The target is a restriction alleviation protein of the Lar family from Photorhabdus, and the binder is a nanobody. The site on the target is chemically mixed. One helix offers greasy residues (Ala49, Met53, Ile60, Phe64) interrupted by polar and charged ones (Ser50, Lys54, Arg55, Ser57, Glu61, His63). Beside it run a strand with Leu7 and Pro8 and loops carrying Glu10, Arg34 and Asp37. A binder must cover the greasy patches without burying charges that have no partner. The structures and the binding outcomes described here are all computed estimates, and only experiments could confirm them.

Target sequence: MKDELNLPCECGGTAVLCWSLWGDKYSYRHKCVRCQDESISYDTPEESASAWMKRMSEAIENHFKTQ

Starting nanobody sequence: QVQLVESGGGLVQAGGSLRLSCAASGRTSGIRIMGWFRQAQGKEREFVATIALGGGYPYYTNSVKGRFTISRDDATNTVYLQMNSLKPEDTAIYYCAALRPRPGDGRRKGNFDLYWGQGTQVTVSS

In silico complex, binder last:
């Protein structure tokens, strides 16, 4: 489960799931361990992972368009 | 240095299914994402589905969610796109893509190599 949410970063590093607890509510985000780029927080790990992969898919599209 | 070969395209009736394959060969170490893009006649190439290699986390464009499934065979660097409930608007050339991040400064966005296959035609008749 944790390894399934380790995601690639544009920089070549790996973005890992981070969480914080505020009272009894968890929030989740992805942060690249290489370049330290970090997402905003989401209510579930799956939302955080989906948002990160959206960024990666958009990077591929943009790279193609600028070629 | 990376070759991507698509297969599995063809002609199907609306509502039908096809399964595309993309095999990566050559210098495949370091590929972190593979995916499928498509280009209909007269339109720009557009994102369909991607999958993160290693963990296998998929991501889909909204118009194909629930109908298409991307998967990967970790042992062979092959990705598949199972396309169900096909519609005429899915007609396009489907291209496989592979992303290999470049070693270097970790703060430069877009610092990756992108490889494309030759494409496979999918035609969905009404």
């Amino acid at each position: 489960m944790k390894d399934e949410l380790n995601l690639p970063c544009e920089c070549g590093g790996t973005a890992v799931l981070c969480w914080s607890l505020w009272g009894d509510k968890y929030s989740y985000r992805h942060k690249c361990v290489r370049c330290q780029d970090e997402s905003i927080s989401y209510d579930t790990p799956e939302e955080s992972a989906s948002a990160w992969m959206k960024r990666m898919s958009e990077a591929i599209e943009n790279h193609f368009k600028t070629q | 240095q990376v070759q991507l070969v698509e297969s599995g395209g063809g002609l199907v009736q609306a509502g039908g299914s096809l399964r595309l394959s993309c095999a990566a060969s050559g210098r495949t170490s370091g590929i972190r994402i593979m995916g499928w893009f498509r280009q209909a006649q007269g339109k720009e190439r557009e994102f369909v589905a991607t999958i993160a290699l290693g963990g296998g986390y998929p991501y889909y464009t909204n118009s194909v969610k629930g109908r298409f499934t991307i998967s990967r065979d970790d042992a062979t660097n092959t990705v598949y796109l199972q396309m169900n409930s096909l519609k005429p608007e899915d007609t396009a050339i489907y291209y496989c893509a592979a992303l290999r991040p470049r070693p270097g400064d970790g703060r430069r966005k877009g610092n990756f190599d992108l490889y494309w296959g030759q494409g496979t035609q999918v035609t969905v008749s009404s």

In the starting model, the binder's CDR1 and CDR2 lay over Pro8 and the helix, while its CDR3 reached Ile60, His63 and the loops. Framework residues, among them Phe37, Phe47 and Trp116, covered the helix's far end.

## Arg100 to Lys

The first mutation changed Arg100, in CDR3, to Lys. The design scored above the start and became the running best. Neither side chain made a steady contact with the target, and the positive charge was kept. The only recorded change lay elsewhere, where the binder's Phe47 stopped packing on the target's Glu61. The contacts do not explain the gain.

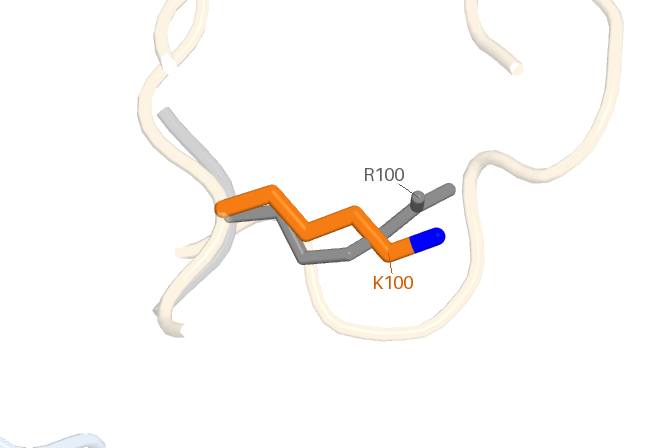
Arg100 to Lys in the binder, with the old side chain gray and the new one orange; target residues are blue in these close-ups, but none is near enough to be drawn here. Each close-up shows one of several predicted models, with close polar atoms joined by dashes; the text follows the consensus of the predictions, so the two can differ.

## Gly110 to Leu

Replacing the binder's Gly110 in CDR3 with Leu gave a design that scored below the running best, so the mutation was dropped. Gly110 had made a backbone hydrogen bond to the target's Glu10; Leu110 packed against that residue instead. Neighboring Asn111 picked up a backbone hydrogen bond with Glu10, but Gly104 lost its own to Arg34, and Arg32 lost one to the backbone of Gly12. A likely reason is that a greasy side chain is a poor match for a charged glutamate.

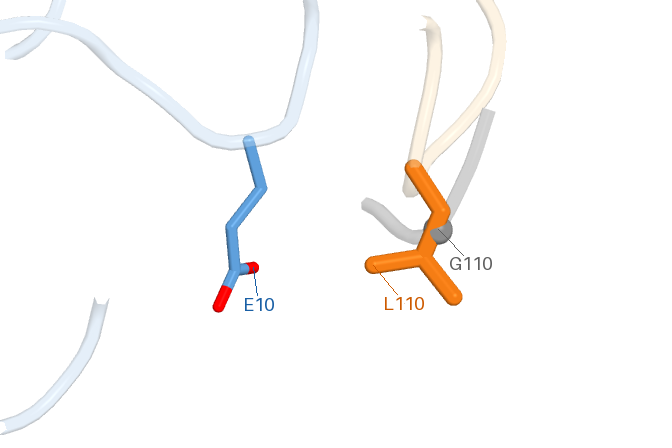
Gly110 to Leu in the binder, beside the target's Glu10.

## Tyr59 to Trp

With Tyr59 of CDR2 changed to Trp, predicted binding was weaker, and the running best stood. Tyr59 had packed against Ser50, Met53 and Lys54 on the target helix. The model could not place Trp59 reliably, so its contacts cannot be compared. Trp is bulkier and lacks tyrosine's hydroxyl, which may suit this partly polar stretch of helix less well.

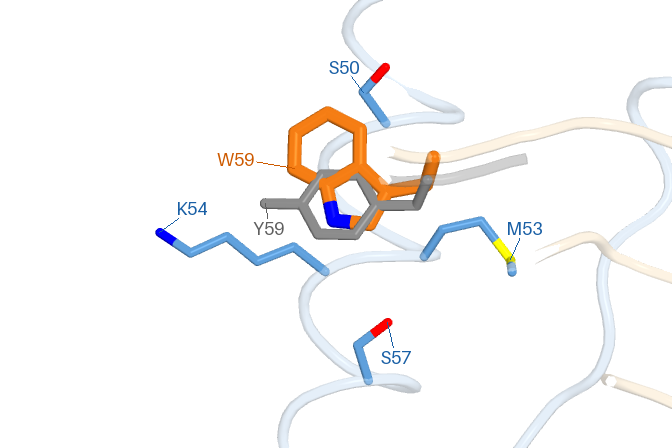
Tyr59 to Trp in the binder, with Ser50, Met53, Lys54 and Ser57 of the target.

## Tyr59 to Asn

The same CDR2 residue was next changed to Asn, and the design scored level with the running best, which was kept. Asn59 still packed on the target's Met53 and Lys54 but no longer on Ser50. Around it, Ile33 gained packing on Met53, while Arg32 lost its hydrogen bond to the backbone of Gly12 and Ala52 its packing on Pro8. Asn is smaller than Tyr but also polar, which may be why little was lost.

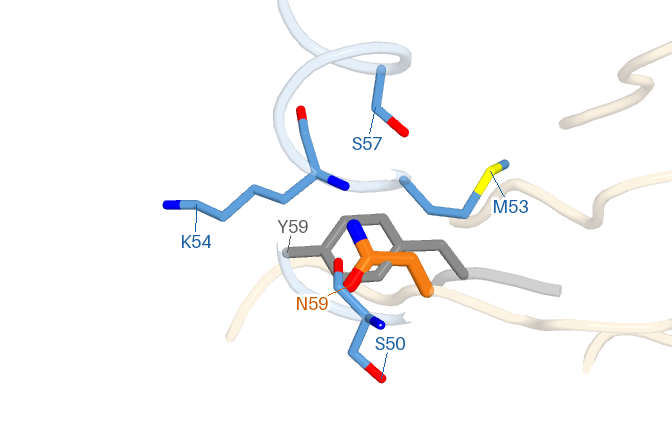
Tyr59 to Asn in the binder, with Ser50, Met53, Lys54 and Ser57 of the target.

## Lys109 to Trp

Changing Lys109, in CDR3, to Trp produced a design that scored below the running best and was not carried forward. Lys109 had formed a salt bridge with the target's Asp37 and packed on Glu10, despite lying near the like-charged Arg55. Trp109 had no dependable position in the model. The loss probably reflects the missing positive charge, since Trp cannot pair with an aspartate as Lys does.

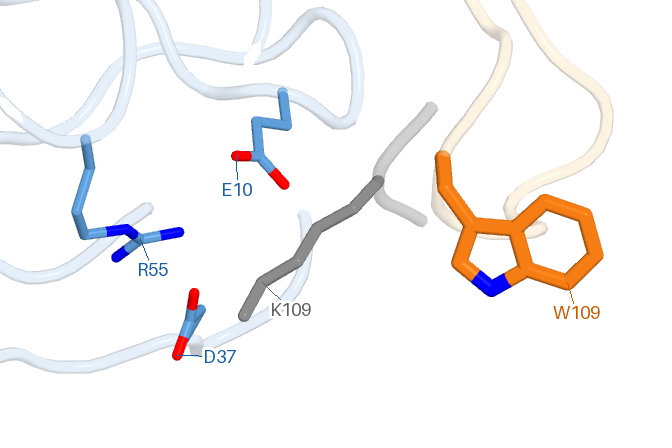
Lys109 to Trp in the binder, near the target's Glu10, Asp37 and Arg55.

## Tyr59 to Leu

This mutation put Leu at position 59 of CDR2, and predicted binding was far weaker; the running best did not change. The tyrosine's packing on Ser50, Met53 and Lys54 had no clear replacement, because the placement of Leu59 was uncertain. Leu has no polar group at all. As Asn held level here, the loss of polarity seems a likelier cause than the loss of the aromatic ring.

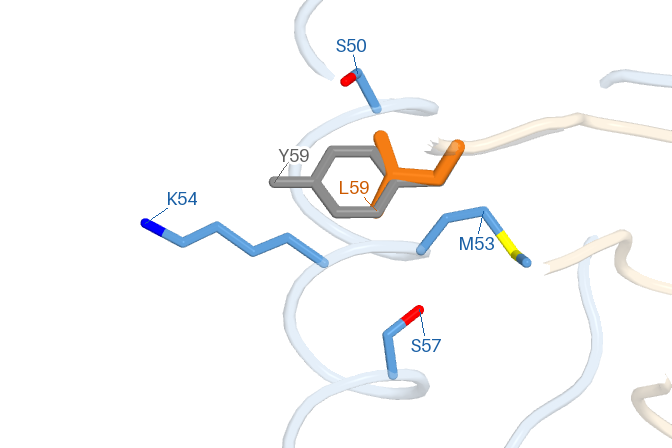
Tyr59 to Leu in the binder, laid onto the earlier design's pose, with Ser50, Met53, Lys54 and Ser57 of the target.

## Gly106 to Tyr

Gly106, in CDR3, was changed to Tyr. Predicted binding was stronger, and this design became the running best, carrying Lys100 and Tyr106. Glycine had made only slight contact with the target's Arg34, whereas Tyr106 packed on both Arg34 and Cys35. Nearby, Pro101 gained packing on Glu10, though Gly104 gave up its backbone hydrogen bond to Arg34. The simplest reading is that a large aromatic side chain covers a surface that glycine leaves open.

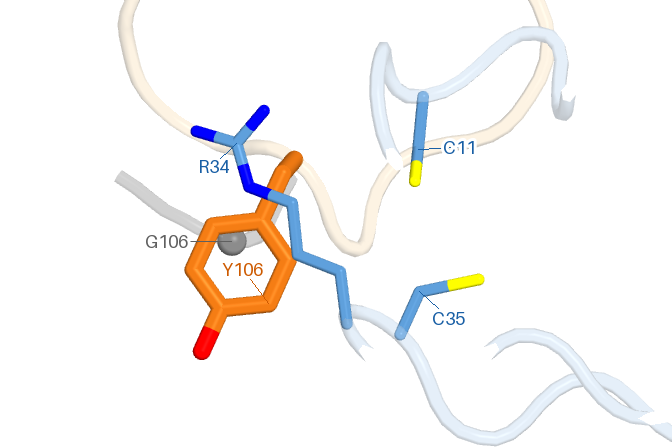
Gly106 to Tyr in the binder, with Cys11, Arg34 and Cys35 of the target.

## Tyr57 to His

When Tyr57 of CDR2 became His, the design scored far below the running best and was set aside. Tyr57 had packed on a largely greasy group of target residues: Leu5, Leu7, Ala49 and Met53. His57 could not be positioned with confidence. Histidine is smaller and more polar than tyrosine, so it probably covers those residues less well.

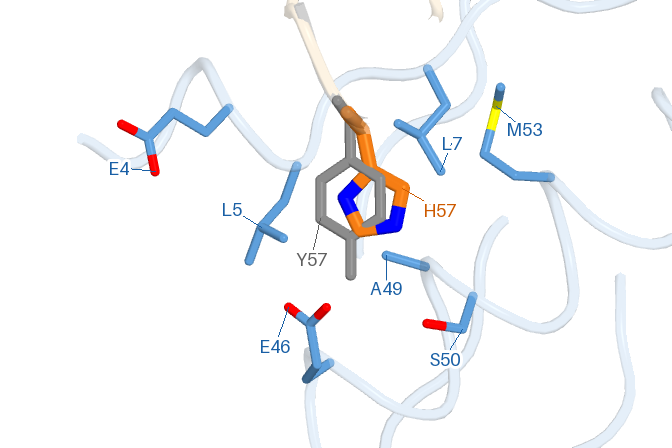
Tyr57 to His in the binder, with Glu4, Leu5, Leu7, Glu46, Ala49, Ser50 and Met53 of the target.

## Tyr106 to Gln

Position 106 was revisited with Gln in place of the newly introduced Tyr. The design scored below the running best, so Tyr106 stayed. Gln106 kept its packing on the target's Arg34 but lost Cys35. Pro101 also let go of Glu10 and Cys11, and Phe112 of Ala59, while Arg32 gained a hydrogen bond to Thr14. Without an aromatic ring, Gln probably offers too little surface here.

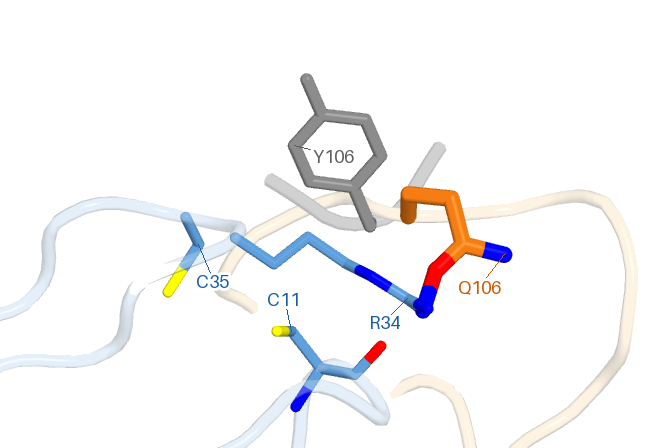
Tyr106 to Gln in the binder, with Cys11, Arg34 and Cys35 of the target.

## Arg32 to Lys

Arg32, in CDR1, was changed to Lys, with no real difference in predicted binding; Arg32 was retained. The arginine had packed on the target's Pro8, and the lysine packed on Gly12 instead. Farther off, the salt bridge between the binder's Glu44 and the target's Lys65 disappeared. Both side chains are long and positively charged, which may explain the even result.

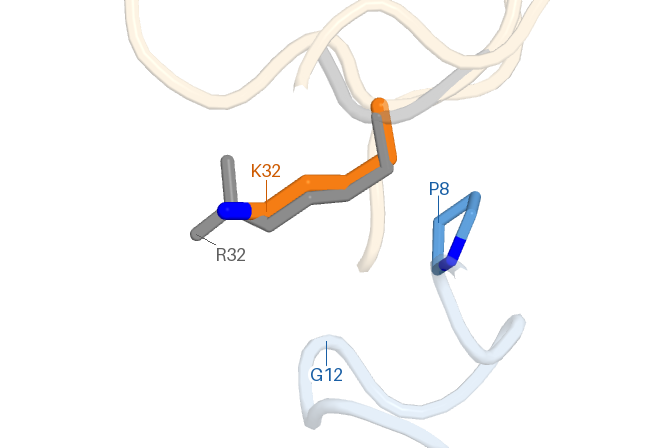
Arg32 to Lys in the binder, with Pro8 and Gly12 of the target.

## Tyr106 to Asp

Asp was also tried at position 106 in CDR3, and it too scored below the running best, which kept its Tyr. Asp106 hardly met the target's Arg34, although the binder's Arg107 now packed there. The contacts of Pro101 with Glu10 and Cys11 were lost, as was that of Phe112 with Ala59. A charge opposite to arginine's apparently did not make up for the tyrosine's larger surface.

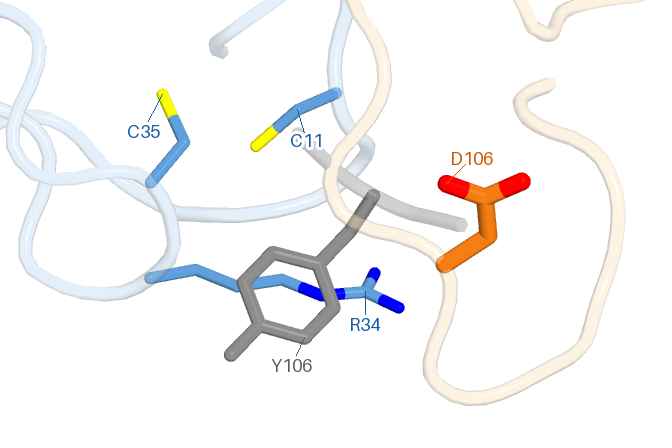
Tyr106 to Asp in the binder, with Cys11, Arg34 and Cys35 of the target.

## Leu114 to Val

Near the end of CDR3, Leu114 was changed to Val. The design scored above its predecessor and became the running best, now with Lys100, Tyr106 and Val114. Leu114 had packed on Ile60, His63 and Phe64 of the target; Val114 kept the first two and lost Phe64. Tyr57 gained a hydrogen bond to Ser50. Val stays greasy while being smaller, but the contacts at this position do not account for the improvement.

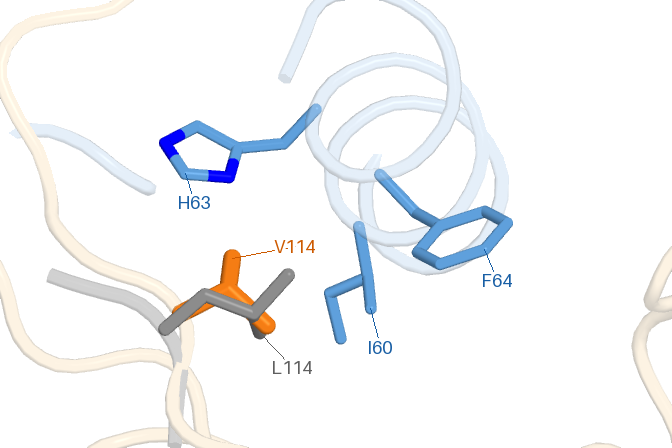
Leu114 to Val in the binder, with Ile60, His63 and Phe64 of the target.

## Leu99 to Glu

A Glu in place of Leu99, in CDR3, made predicted binding far weaker, and the mutation was rejected. Both side chains packed on the target's Ile60, so the contact survived while its chemistry changed. Arg32 gained a hydrogen bond to the backbone of Cys9, but Tyr57 lost Leu7 and Ala52 lost Pro8. A negative charge pressed against a greasy isoleucine is the probable problem.

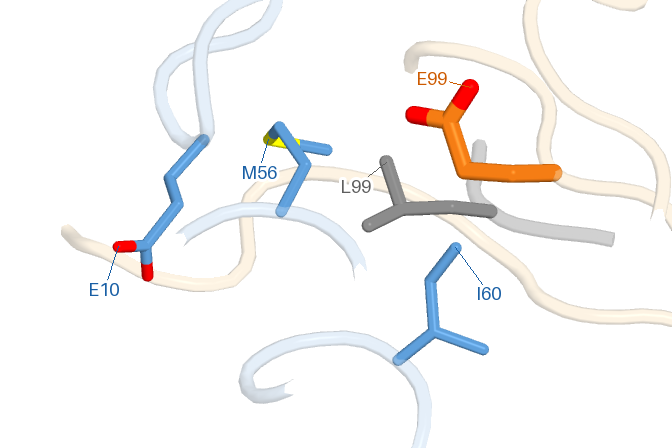
Leu99 to Glu in the binder, with Glu10, Met56 and Ile60 of the target.

## Ala52 to Ile

Ala52 sits in CDR2, and changing it to Ile gave a design far below the running best, which remained in place. Ile52 kept the alanine's packing on the target's Pro8 and Met53 and added Leu7. Elsewhere, however, Arg32 lost its hydrogen bonds to the backbones of Gly12 and Gly13, and Thr50 its packing on Ser57. The bulkier side chain may have crowded a tight spot, so more greasy contact brought no benefit.

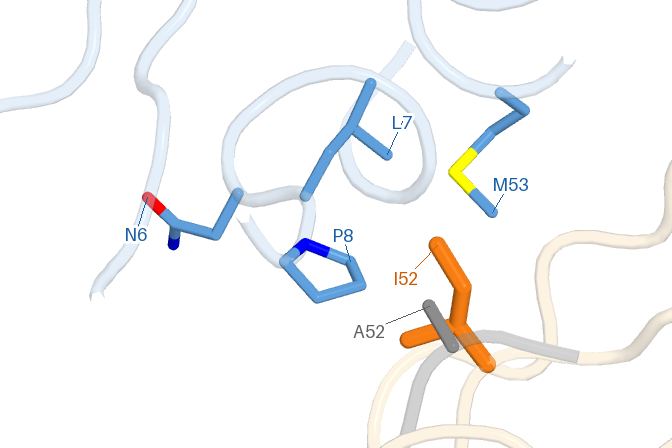
Ala52 to Ile in the binder, with Asn6, Leu7, Pro8 and Met53 of the target.

## Asn111 to Arg

Changing Asn111, in CDR3, to Arg left the score about where it was, and Asn111 was kept. Before and after, this residue made only marginal contact with the target's Glu10. Arg carries the charge that should attract a glutamate, but at such slight contact it seems to have had little effect.

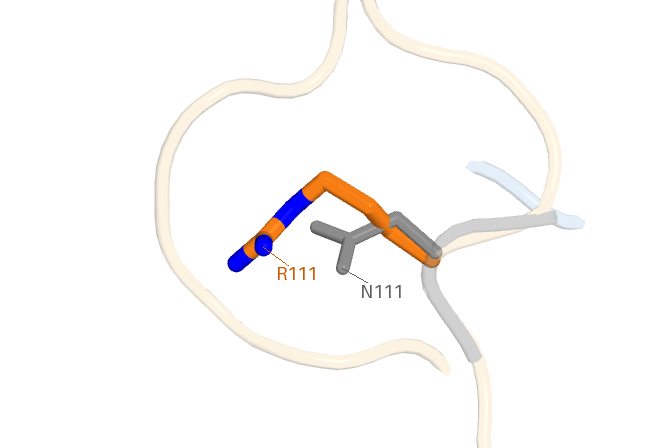
Asn111 to Arg in the binder, with no target residue near enough to be drawn.

## Val114 to Glu

Last, the new Val114 was changed to Glu, and predicted binding was far weaker; Val114 stayed. Glu114 formed a hydrogen bond to the target's His63 and still packed on it, but lost Ile60. Arg32 also lost its hydrogen bond to the backbone of Gly13, and Tyr57 its packing on Leu5. The new hydrogen bond evidently did not offset placing a charge where a greasy side chain had been.

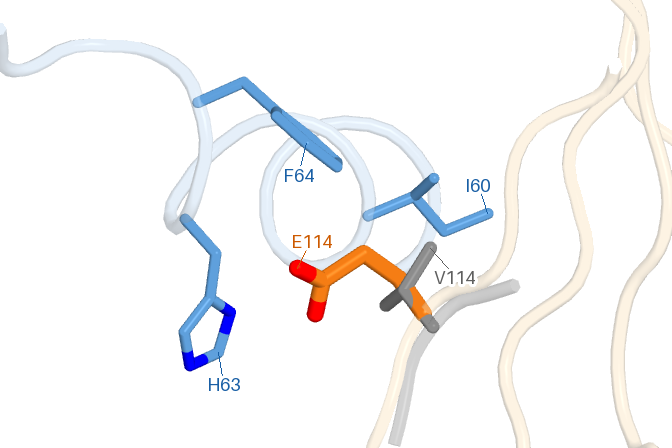
Val114 to Glu in the binder, with Ile60, His63 and Phe64 of the target.

## The overall best

The best design overall combined Lys100, Tyr106 and Val114. It scored far above the start, with moderate confidence in its modelled interface.

Final nanobody sequence: QVQLVESGGGLVQAGGSLRLSCAASGRTSGIRIMGWFRQAQGKEREFVATIALGGGYPYYTNSVKGRFTISRDDATNTVYLQMNSLKPEDTAIYYCAALKPRPGDYRRKGNFDVYWGQGTQVTVSS

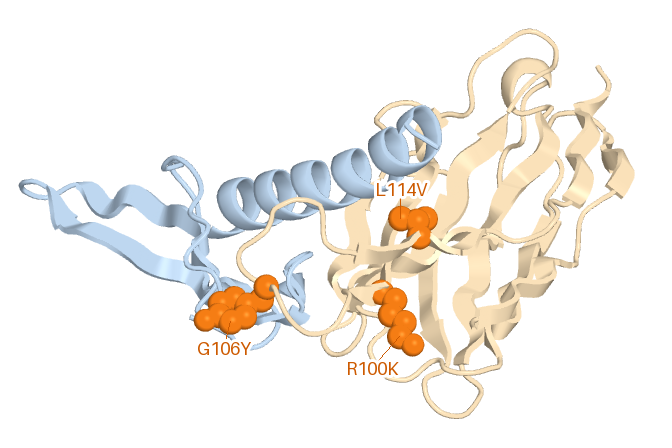
The whole final complex, with the target pale blue, the binder pale orange, and the side chains that differ from the start shown as orange spheres.

## What this target wants from a binder

The predictions favor greasy side chains against the target's Ile60: Leu at 99 and a compact Val at 114. Glu was strongly disfavored at both. In CDR2, they favor Tyr57 over His against Leu5, Leu7, Ala49 and Met53, and a small Ala52 over Ile beside Pro8 and Met53. Position 59, next to Ser50 and Lys54, accepted Tyr or Asn but not Trp or, especially, Leu, so some polarity appears useful there.

Around the loops, a broad aromatic at 106 was preferred over Gly, Gln and Asp for covering Arg34 and Cys35. Lys109 is worth keeping opposite Asp37, as is Gly110, whose backbone bonds to Glu10. Position 32 took either Arg or Lys, and 111 seemed indifferent to Asn or Arg. Lys100 scored above Arg without touching the target, so it offers no clear contact rule. Phe37, Phe47, Phe112 and Trp116 also pack on the helix in the final model, but they were never varied, and their importance remains untested.